The target was a DUF3284 domain-containing protein from Streptococcus, possibly represented here by a single domain. Its site lay mainly on β-strands, where exposed hydrophobic side chains sat among polar and charged ones.

Target sequence: MEVIVSKTTHLSPETLFAVLKKSLKEDYIANTQQNLADSDVKEGLTFVKNYGKNHQNSVRVLVSSFVENHRYEALFSSNRGSQVILYELTSLGDGKTMLRLKQETIPASFVQNLNDYLMSFLFKKSLKRQLSAQLTALINAAS

The starting binder was a 112-residue nanobody (VHH): EVQLVESGGGLVQAGGSLRLSCVASGINLERNVLAWYRQPPGNERDWVATILGYRLLYADSVKGRFTVSRDNAKNTLYLQMNSLEPEDTATYYCWDFNNEIWGQGTLVTVSS

Computed backbone of the complex, before any changes:
Amino acid sequence: MEVIVSKTTHLSPETLFAVLKKSLKEDYIANTQQNLADSDVKEGLTFVKNYGKNHQNSVRVLVSSFVENHRYEALFSSNRGSQVILYELTSLGDGKTMLRLKQETIPASFVQNLNDYLMSFLFKKSLKRQLSAQLTALINAAS
Amino acid sequence: EVQLVESGGGLVQAGGSLRLSCVASGINLERNVLAWYRQPPGNERDWVATILGYRLLYADSVKGRFTVSRDNAKNTLYLQMNSLEPEDTATYYCWDFNNEIWGQGTLVTVSS
Repeated sequence: MEVIVSKTTHLSPETLFAVLKKSLKEDYIANTQQNLADSDVKEGLTFVKNYGKNHQNSVRVLVSSFVENHRYEALFSSNRGSQVILYELTSLGDGKTMLRLKQETIPASFVQNLNDYLMSFLFKKSLKRQLSAQLTALINAAS
Repeated sequence: EVQLVESGGGLVQAGGSLRLSCVASGINLERNVLAWYRQPPGNERDWVATILGYRLLYADSVKGRFTVSRDNAKNTLYLQMNSLEPEDTATYYCWDFNNEIWGQGTLVTVSS
């Protein structure tokens, strides 16, 4: 299942991307207790996020694309399914930037995919609202 | 015992092709997130490609030249490498994200 949302803002690609990069670095440090140099924030970066008591739940992160000021793509993988998250920043001219967010959800099993298809309209509308709120939060953090 | 075993490396001239294999034992690769990494001589290990369900993800340096695939019946991950360049010289490793295990590696040498 794939959902795409976008927003236009007067913030520069550099300003918006700095927030994404900072968020990734903070997430890495919080989950690994290791510092991350700016030069190591690149495609191929990987780490594990653990949550719940005794680290019973985990999400594996792989940065699959990292193009400064233009594109950030990451894979988030768990035993319940996986997500590919893509942020794209496009300069529109006139001091405007298009900020695009795509989420691709990959179910853990074929049966789940069939059931999700039947309910996809309702879930998709709710997910679009959530992703649009994430873009608004990103813009606010960058302001 | 859980193992990943890479094979198919060797010496090849620039512009040539190789197909690497990674055979798993003691685990089933079918639903796992699997990747290829490479370590050039004297350098750190770099990500090459990942397969996740129907999604194929590639490092920018190999897009259009390398293809990752999986044969579930053989419990094997593949890397097809075309249009090889001297910069592709490295030891290639497979990695299973779910089990957090590496293979032993297979050496690829691309000569000018």

Residues are numbered sequentially along each chain, not by an antibody scheme. All structures and outcomes below were predicted by computation, and none was checked by experiment. Each trial modified the best design so far, called the parent sequence, and was compared with it.

Trial 1 combined V33D in CDR1 with A59V in CDR2. The binder's Val33 had grazed the target's Leu75 and Ser77, and Ala59 had grazed its Glu43. The variant ranked lower and was dropped. It could not be placed reliably on the target. A carboxylate beside a leucine may have been costly, but the swaps were not separated.

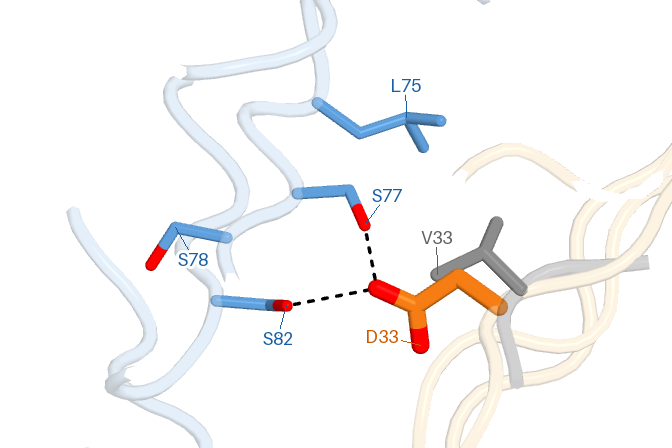
V33D near the target's Leu75, Ser77, Ser78 and Ser82, with the old side chain gray, the new one orange and target residues blue. Throughout, dashed lines are the polar contacts of just the one model drawn; the text goes by what most predictions agree on, which may be fewer bonds.

Trial 2 paired R31D in CDR1 with F97M in CDR3. Arg31 had brushed the target's Ala108 and Ser109, while Phe97 lay against its Arg60 and Leu62 and made a backbone hydrogen bond to Arg60. Predicted binding improved, and both swaps entered the parent sequence. Asp31 and Met97 kept the same contacts, leaving the gain unexplained and attributable to neither alone.

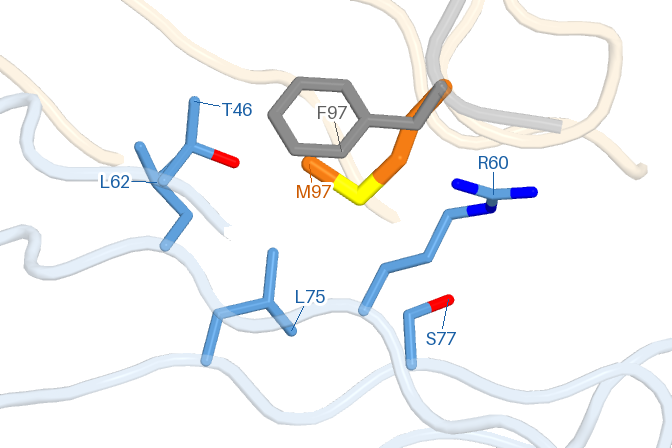
F97M with the target's Thr46, Arg60, Leu62, Leu75 and Ser77.

Trial 3 introduced L52F in CDR2 and M97E. Leu52 had rested on the target's Leu75, Ser82 and Ile106, and Met97 on its Arg60 and Leu62. This design ranked far lower and was discarded. Its binding mode was uncertain. The ring may have crowded position 52, or glutamate may have been a poor partner for the target's Leu62 despite the nearby arginine.

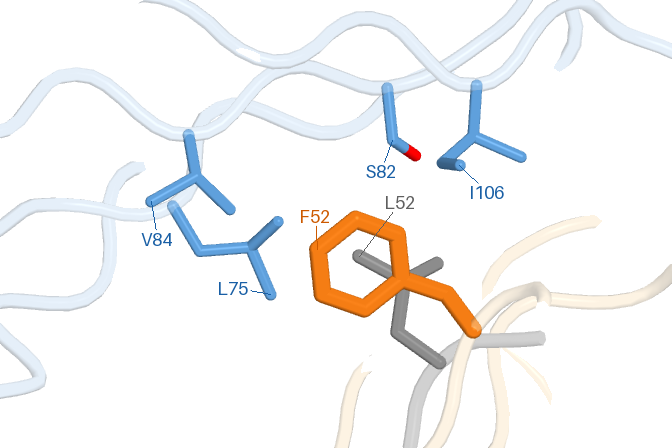
L52F with the target's Leu75, Ser82, Val84 and Ile106.

Trial 4 made the CDR3 swap N98L, at an asparagine that only skimmed the target's Arg60 in the parent sequence. Predicted binding was greatly improved, and the swap was carried forward. Leu98 settled against the target's Ser77 and Ser78, probably covering surface that the polar amide had left unused. Elsewhere, the binder's Thr50 loosened from the target's Leu62, and its Lys63 no longer lay close to the like-charged target residue Arg71.

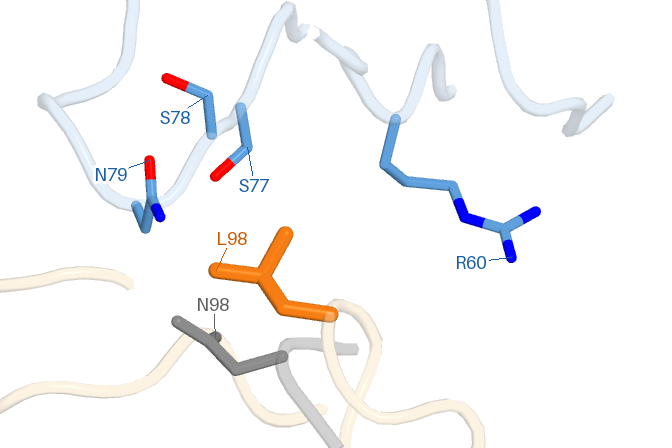
N98L with the target's Arg60, Ser77, Ser78 and Asn79.

Trial 5 tested T50G in CDR2, where threonine lightly touched the target's Leu62 and Leu75. The design ranked much lower and was not kept. Gly50 had no stable contact. Although the binder's Val33, Tyr37 and Trp47 gained interactions, its Trp95 lost packing on the target's Arg60, and Leu98 lost Ser77. The threonine may therefore have supported the shape of the binding face more than its own contacts suggested.

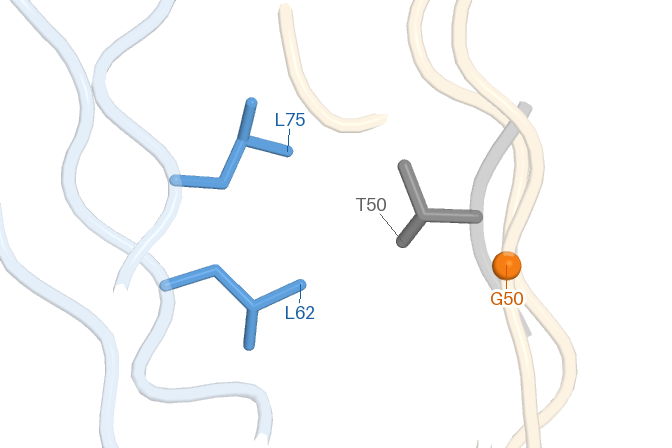
T50G with the target's Leu62 and Leu75.

Trial 6 combined the CDR2 swaps L57T and A59K. Leu57 had lain across the target's Ser64 and Leu75, and Ala59 at the edge of its Glu43. Predicted binding fell sharply, so the parent sequence stood. No dependable complex emerged. The shorter, more polar threonine may have covered the target's leucine poorly, although the lysine could also have been responsible.

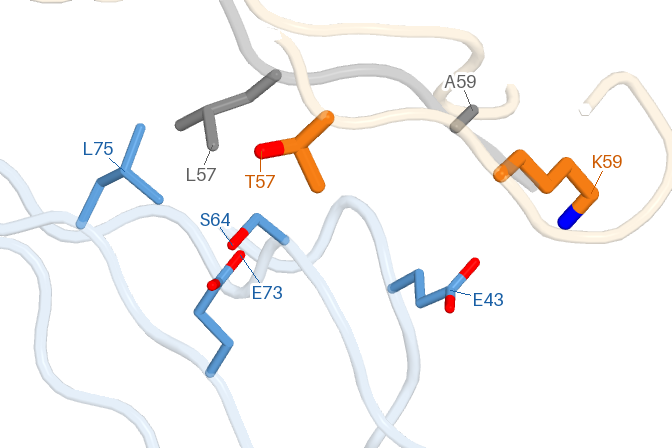
L57T and A59K with the target's Glu43, Ser64, Glu73 and Leu75.

Trial 7 joined G53V in CDR2 with L57E. Gly53 had only grazed the target's Ile106, whereas Leu57 packed on its Ser64 and Leu75. The pair ranked far lower and was rejected. Val53 reached the target's Ile106 and Ala108, and the binder's Thr50 and Tyr54 gained packing. Glu57 kept the leucine's contacts but brought a negative charge close to the target's Glu73. Repulsion was a plausible cause, as was backbone strain from replacing glycine with a branched residue.

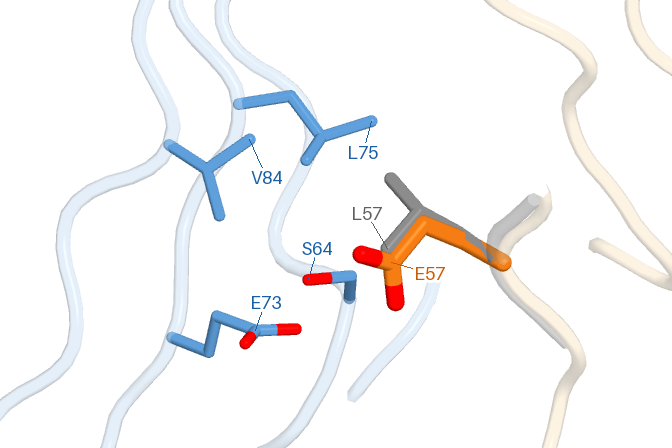
L57E with the target's Ser64, Glu73, Leu75 and Val84.

Trial 8 made the single swap L52V, shortening a side chain that sat on the target's Leu75 and Ile106. It ranked higher and became the parent sequence. Val52 retained both partners, so the contacts alone did not explain the gain. A compact side chain may have fitted this hydrophobic patch more easily, consistent with the earlier phenylalanine variant.

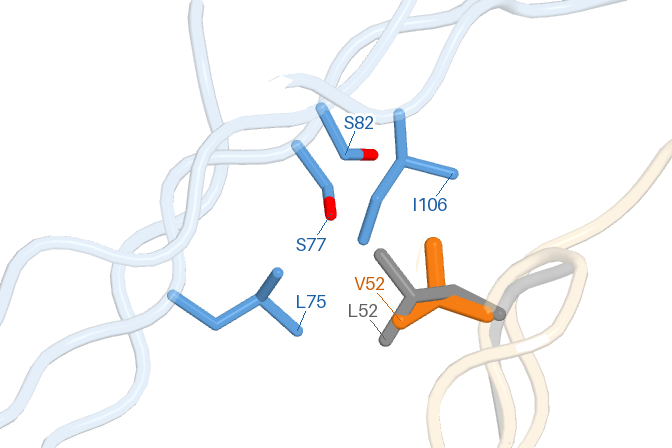
L52V with the target's Leu75, Ser77, Ser82 and Ile106.

Trial 9 combined Y54R in CDR2 with L57A. Tyr54 had packed on the target's Ile106 and hydrogen-bonded to the backbone of Thr105, while Leu57 covered Ser64 and Leu75. Predicted binding was strongly reduced, and neither swap was retained. Arg54 found no lasting partner, and Ala57 only brushed the target's Ser64. Losing hydrophobic contact at both positions probably outweighed new packing by the binder's Thr50, Arg55 and Glu100.

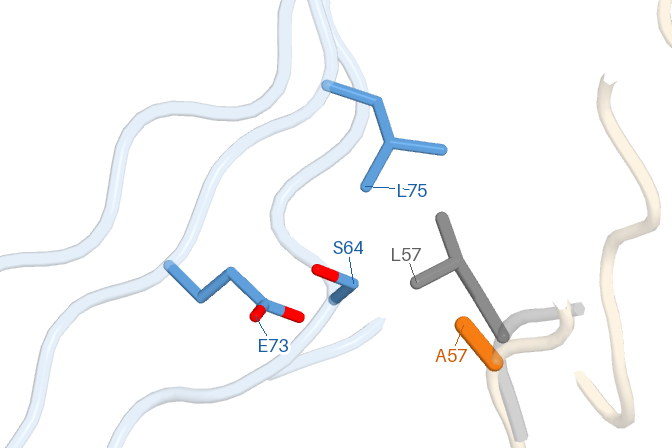
L57A with the target's Ser64, Glu73 and Leu75.

Trial 10 tested L57K alone, again replacing the leucine that lay on the target's Ser64 and Leu75. The variant ranked lower and was set aside. Lys57 preserved that packing and formed a salt bridge with the target's Glu73, but the binder's Arg55 lost its own bridge to that residue. The lysine apparently just took over an existing interaction while placing charge beside a hydrophobic surface. Added contacts from the binder's Tyr37 and Thr50 did not compensate.

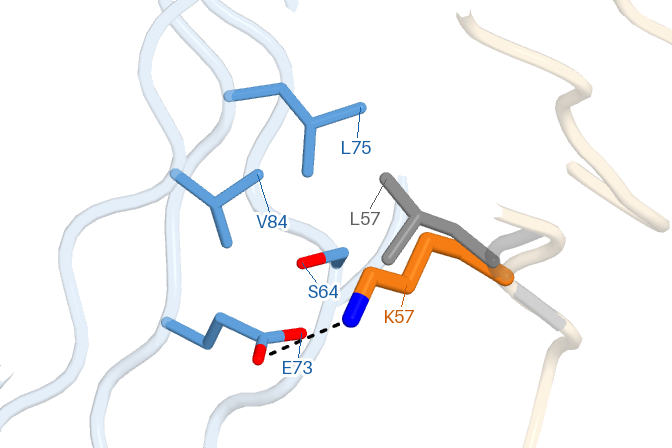
L57K with the target's Ser64, Glu73, Leu75 and Val84.

Trial 11 paired T50K with R55H in CDR2. Thr50 had skimmed the target's Leu62 and Leu75, while Arg55 formed salt bridges with its Glu73 and Glu104 and leaned on Ile106. A large drop in predicted binding followed, and the parent sequence was kept. The binder's position could not be established. Lysine between two leucines, or a short and mostly neutral histidine facing two glutamates, could each have accounted for this.

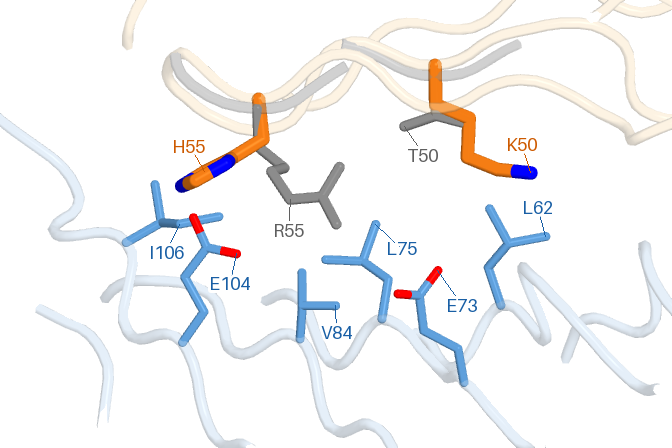
R55H and T50K, with the variant laid onto the earlier design's pose, near the target's Leu62, Glu73, Leu75, Glu104 and Ile106.

Trial 12 made the swap Y54H, replacing the tyrosine that contacted the target's Ile106 and the backbone of Thr105. Predicted binding was essentially unchanged, and the tyrosine stayed. His54 held no consistent contact, suggesting that the tyrosine's interactions contributed little overall. This pointed toward L57A as the costlier swap in trial 9, although Y54R was never tested alone.

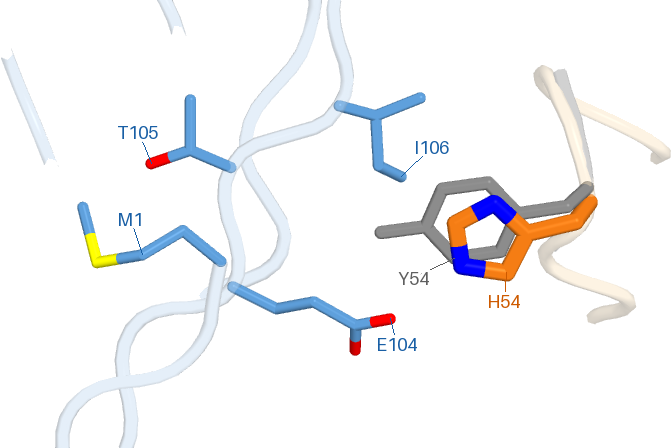
Y54H with the target's Met1, Glu104, Thr105 and Ile106.

Trial 13 introduced G53K at the glycine bordering the target's Ile106. It ranked about level with the parent sequence and was not adopted. Lys53 packed on the target's Ile106 and Ala108 and hydrogen-bonded to the Ala108 backbone, while the binder's Thr50 regained Leu62. Such contacts at the rim may have been offset by the cost of ordering a flexible side chain.

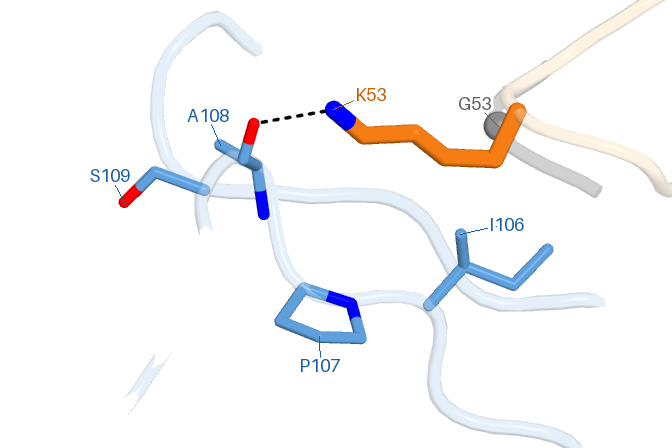
G53K with the target's Ile106, Pro107, Ala108 and Ser109.

Trial 14 combined G53M and A59Y, at residues that had made only glancing contact with the target's Ile106 and Glu43, respectively. The ranking hardly moved, and the parent sequence remained. Met53 lay against the target's Ile106 and Ser109, and Tyr59 against Glu43. The binder's Arg55 gained packing on the target's Glu104, and Asp60 lost its like-charge approach to Glu43. These seemingly helpful changes, perhaps too peripheral, brought no net gain.

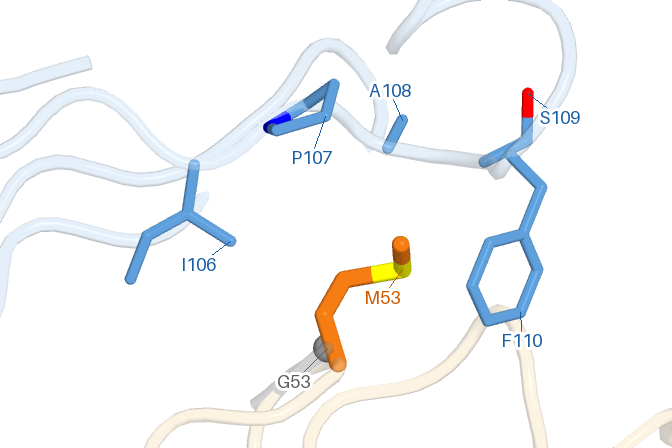
G53M with the target's Ile106, Pro107, Ala108, Ser109 and Phe110.

Trial 15 tested L57P at the leucine covering the target's Ser64 and Leu75. Predicted binding was reduced, and the swap was discarded. Pro57 touched the same residues, and the binder's Thr50, Tyr54 and Arg55 gained packing, so the contacts gave no clear explanation. Proline may have constrained the backbone or covered the patch less fully than leucine.

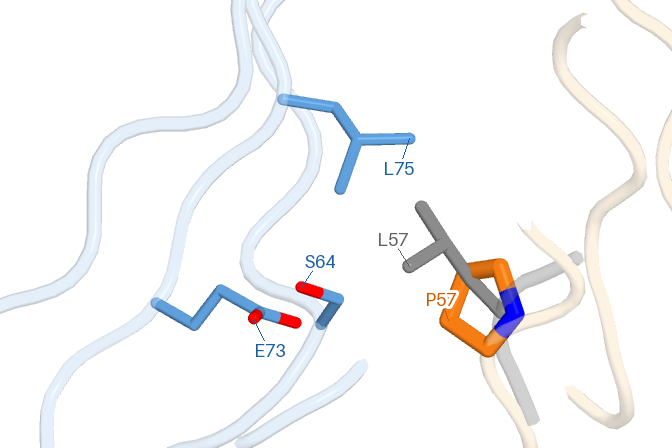
L57P with the target's Ser64, Glu73 and Leu75.

The best design overall came from trial 8 and carried R31D, L52V, F97M and N98L. It ranked far higher than the starting design, and its interface was predicted with confidence.

Final sequence: EVQLVESGGGLVQAGGSLRLSCVASGINLEDNVLAWYRQPPGNERDWVATIVGYRLLYADSVKGRFTVSRDNAKNTLYLQMNSLEPEDTATYYCWDMLNEIWGQGTLVTVSS

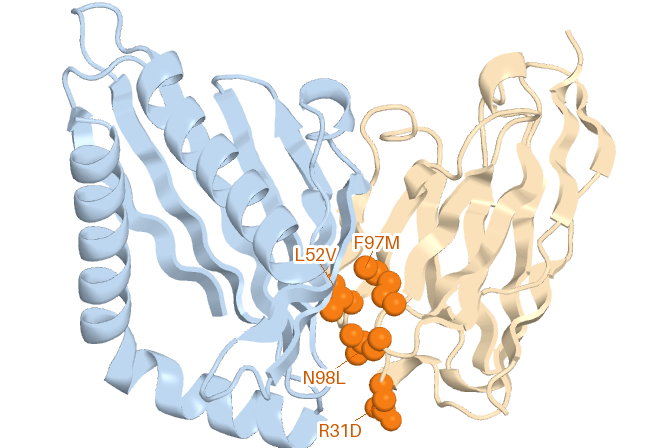
The whole final complex, with the target pale blue, the binder pale orange and the side chains that differ from the start shown as orange spheres.

Taken together, the predictions favored well-fitted nonpolar side chains on the target's strands, flanked by complementary charges. On the binder, these were a compact Val52 against the target's Leu75 and Ile106, Leu57 over Ser64 and Leu75, and Met97 on Arg60 and Leu62. Leu98, against the target's Ser77 and Ser78, gave the largest predicted gain. The binder's Arg55 paired with the target's Glu73 and Glu104, and its Glu100 with Arg60. Two binder tryptophans, never varied, extended the interface: the framework Trp47 on the target's Glu43, Gly44, Leu62 and Ser64, and Trp95 on Thr46 and Arg60.

The predictions disfavored removing the binder's Thr50 side chain, and every variant that replaced Leu57 ranked lower, even one that formed a salt bridge there. Evidence against bulk at binder position 52, charge at 33, 50 or 97, and loss of Arg55 was weaker because it came from paired swaps. Binder positions 53, 54 and 59 tolerated some changes, but extra contacts at the rim offered no predicted advantage over preserving the hydrophobic center and its flanking salt bridges.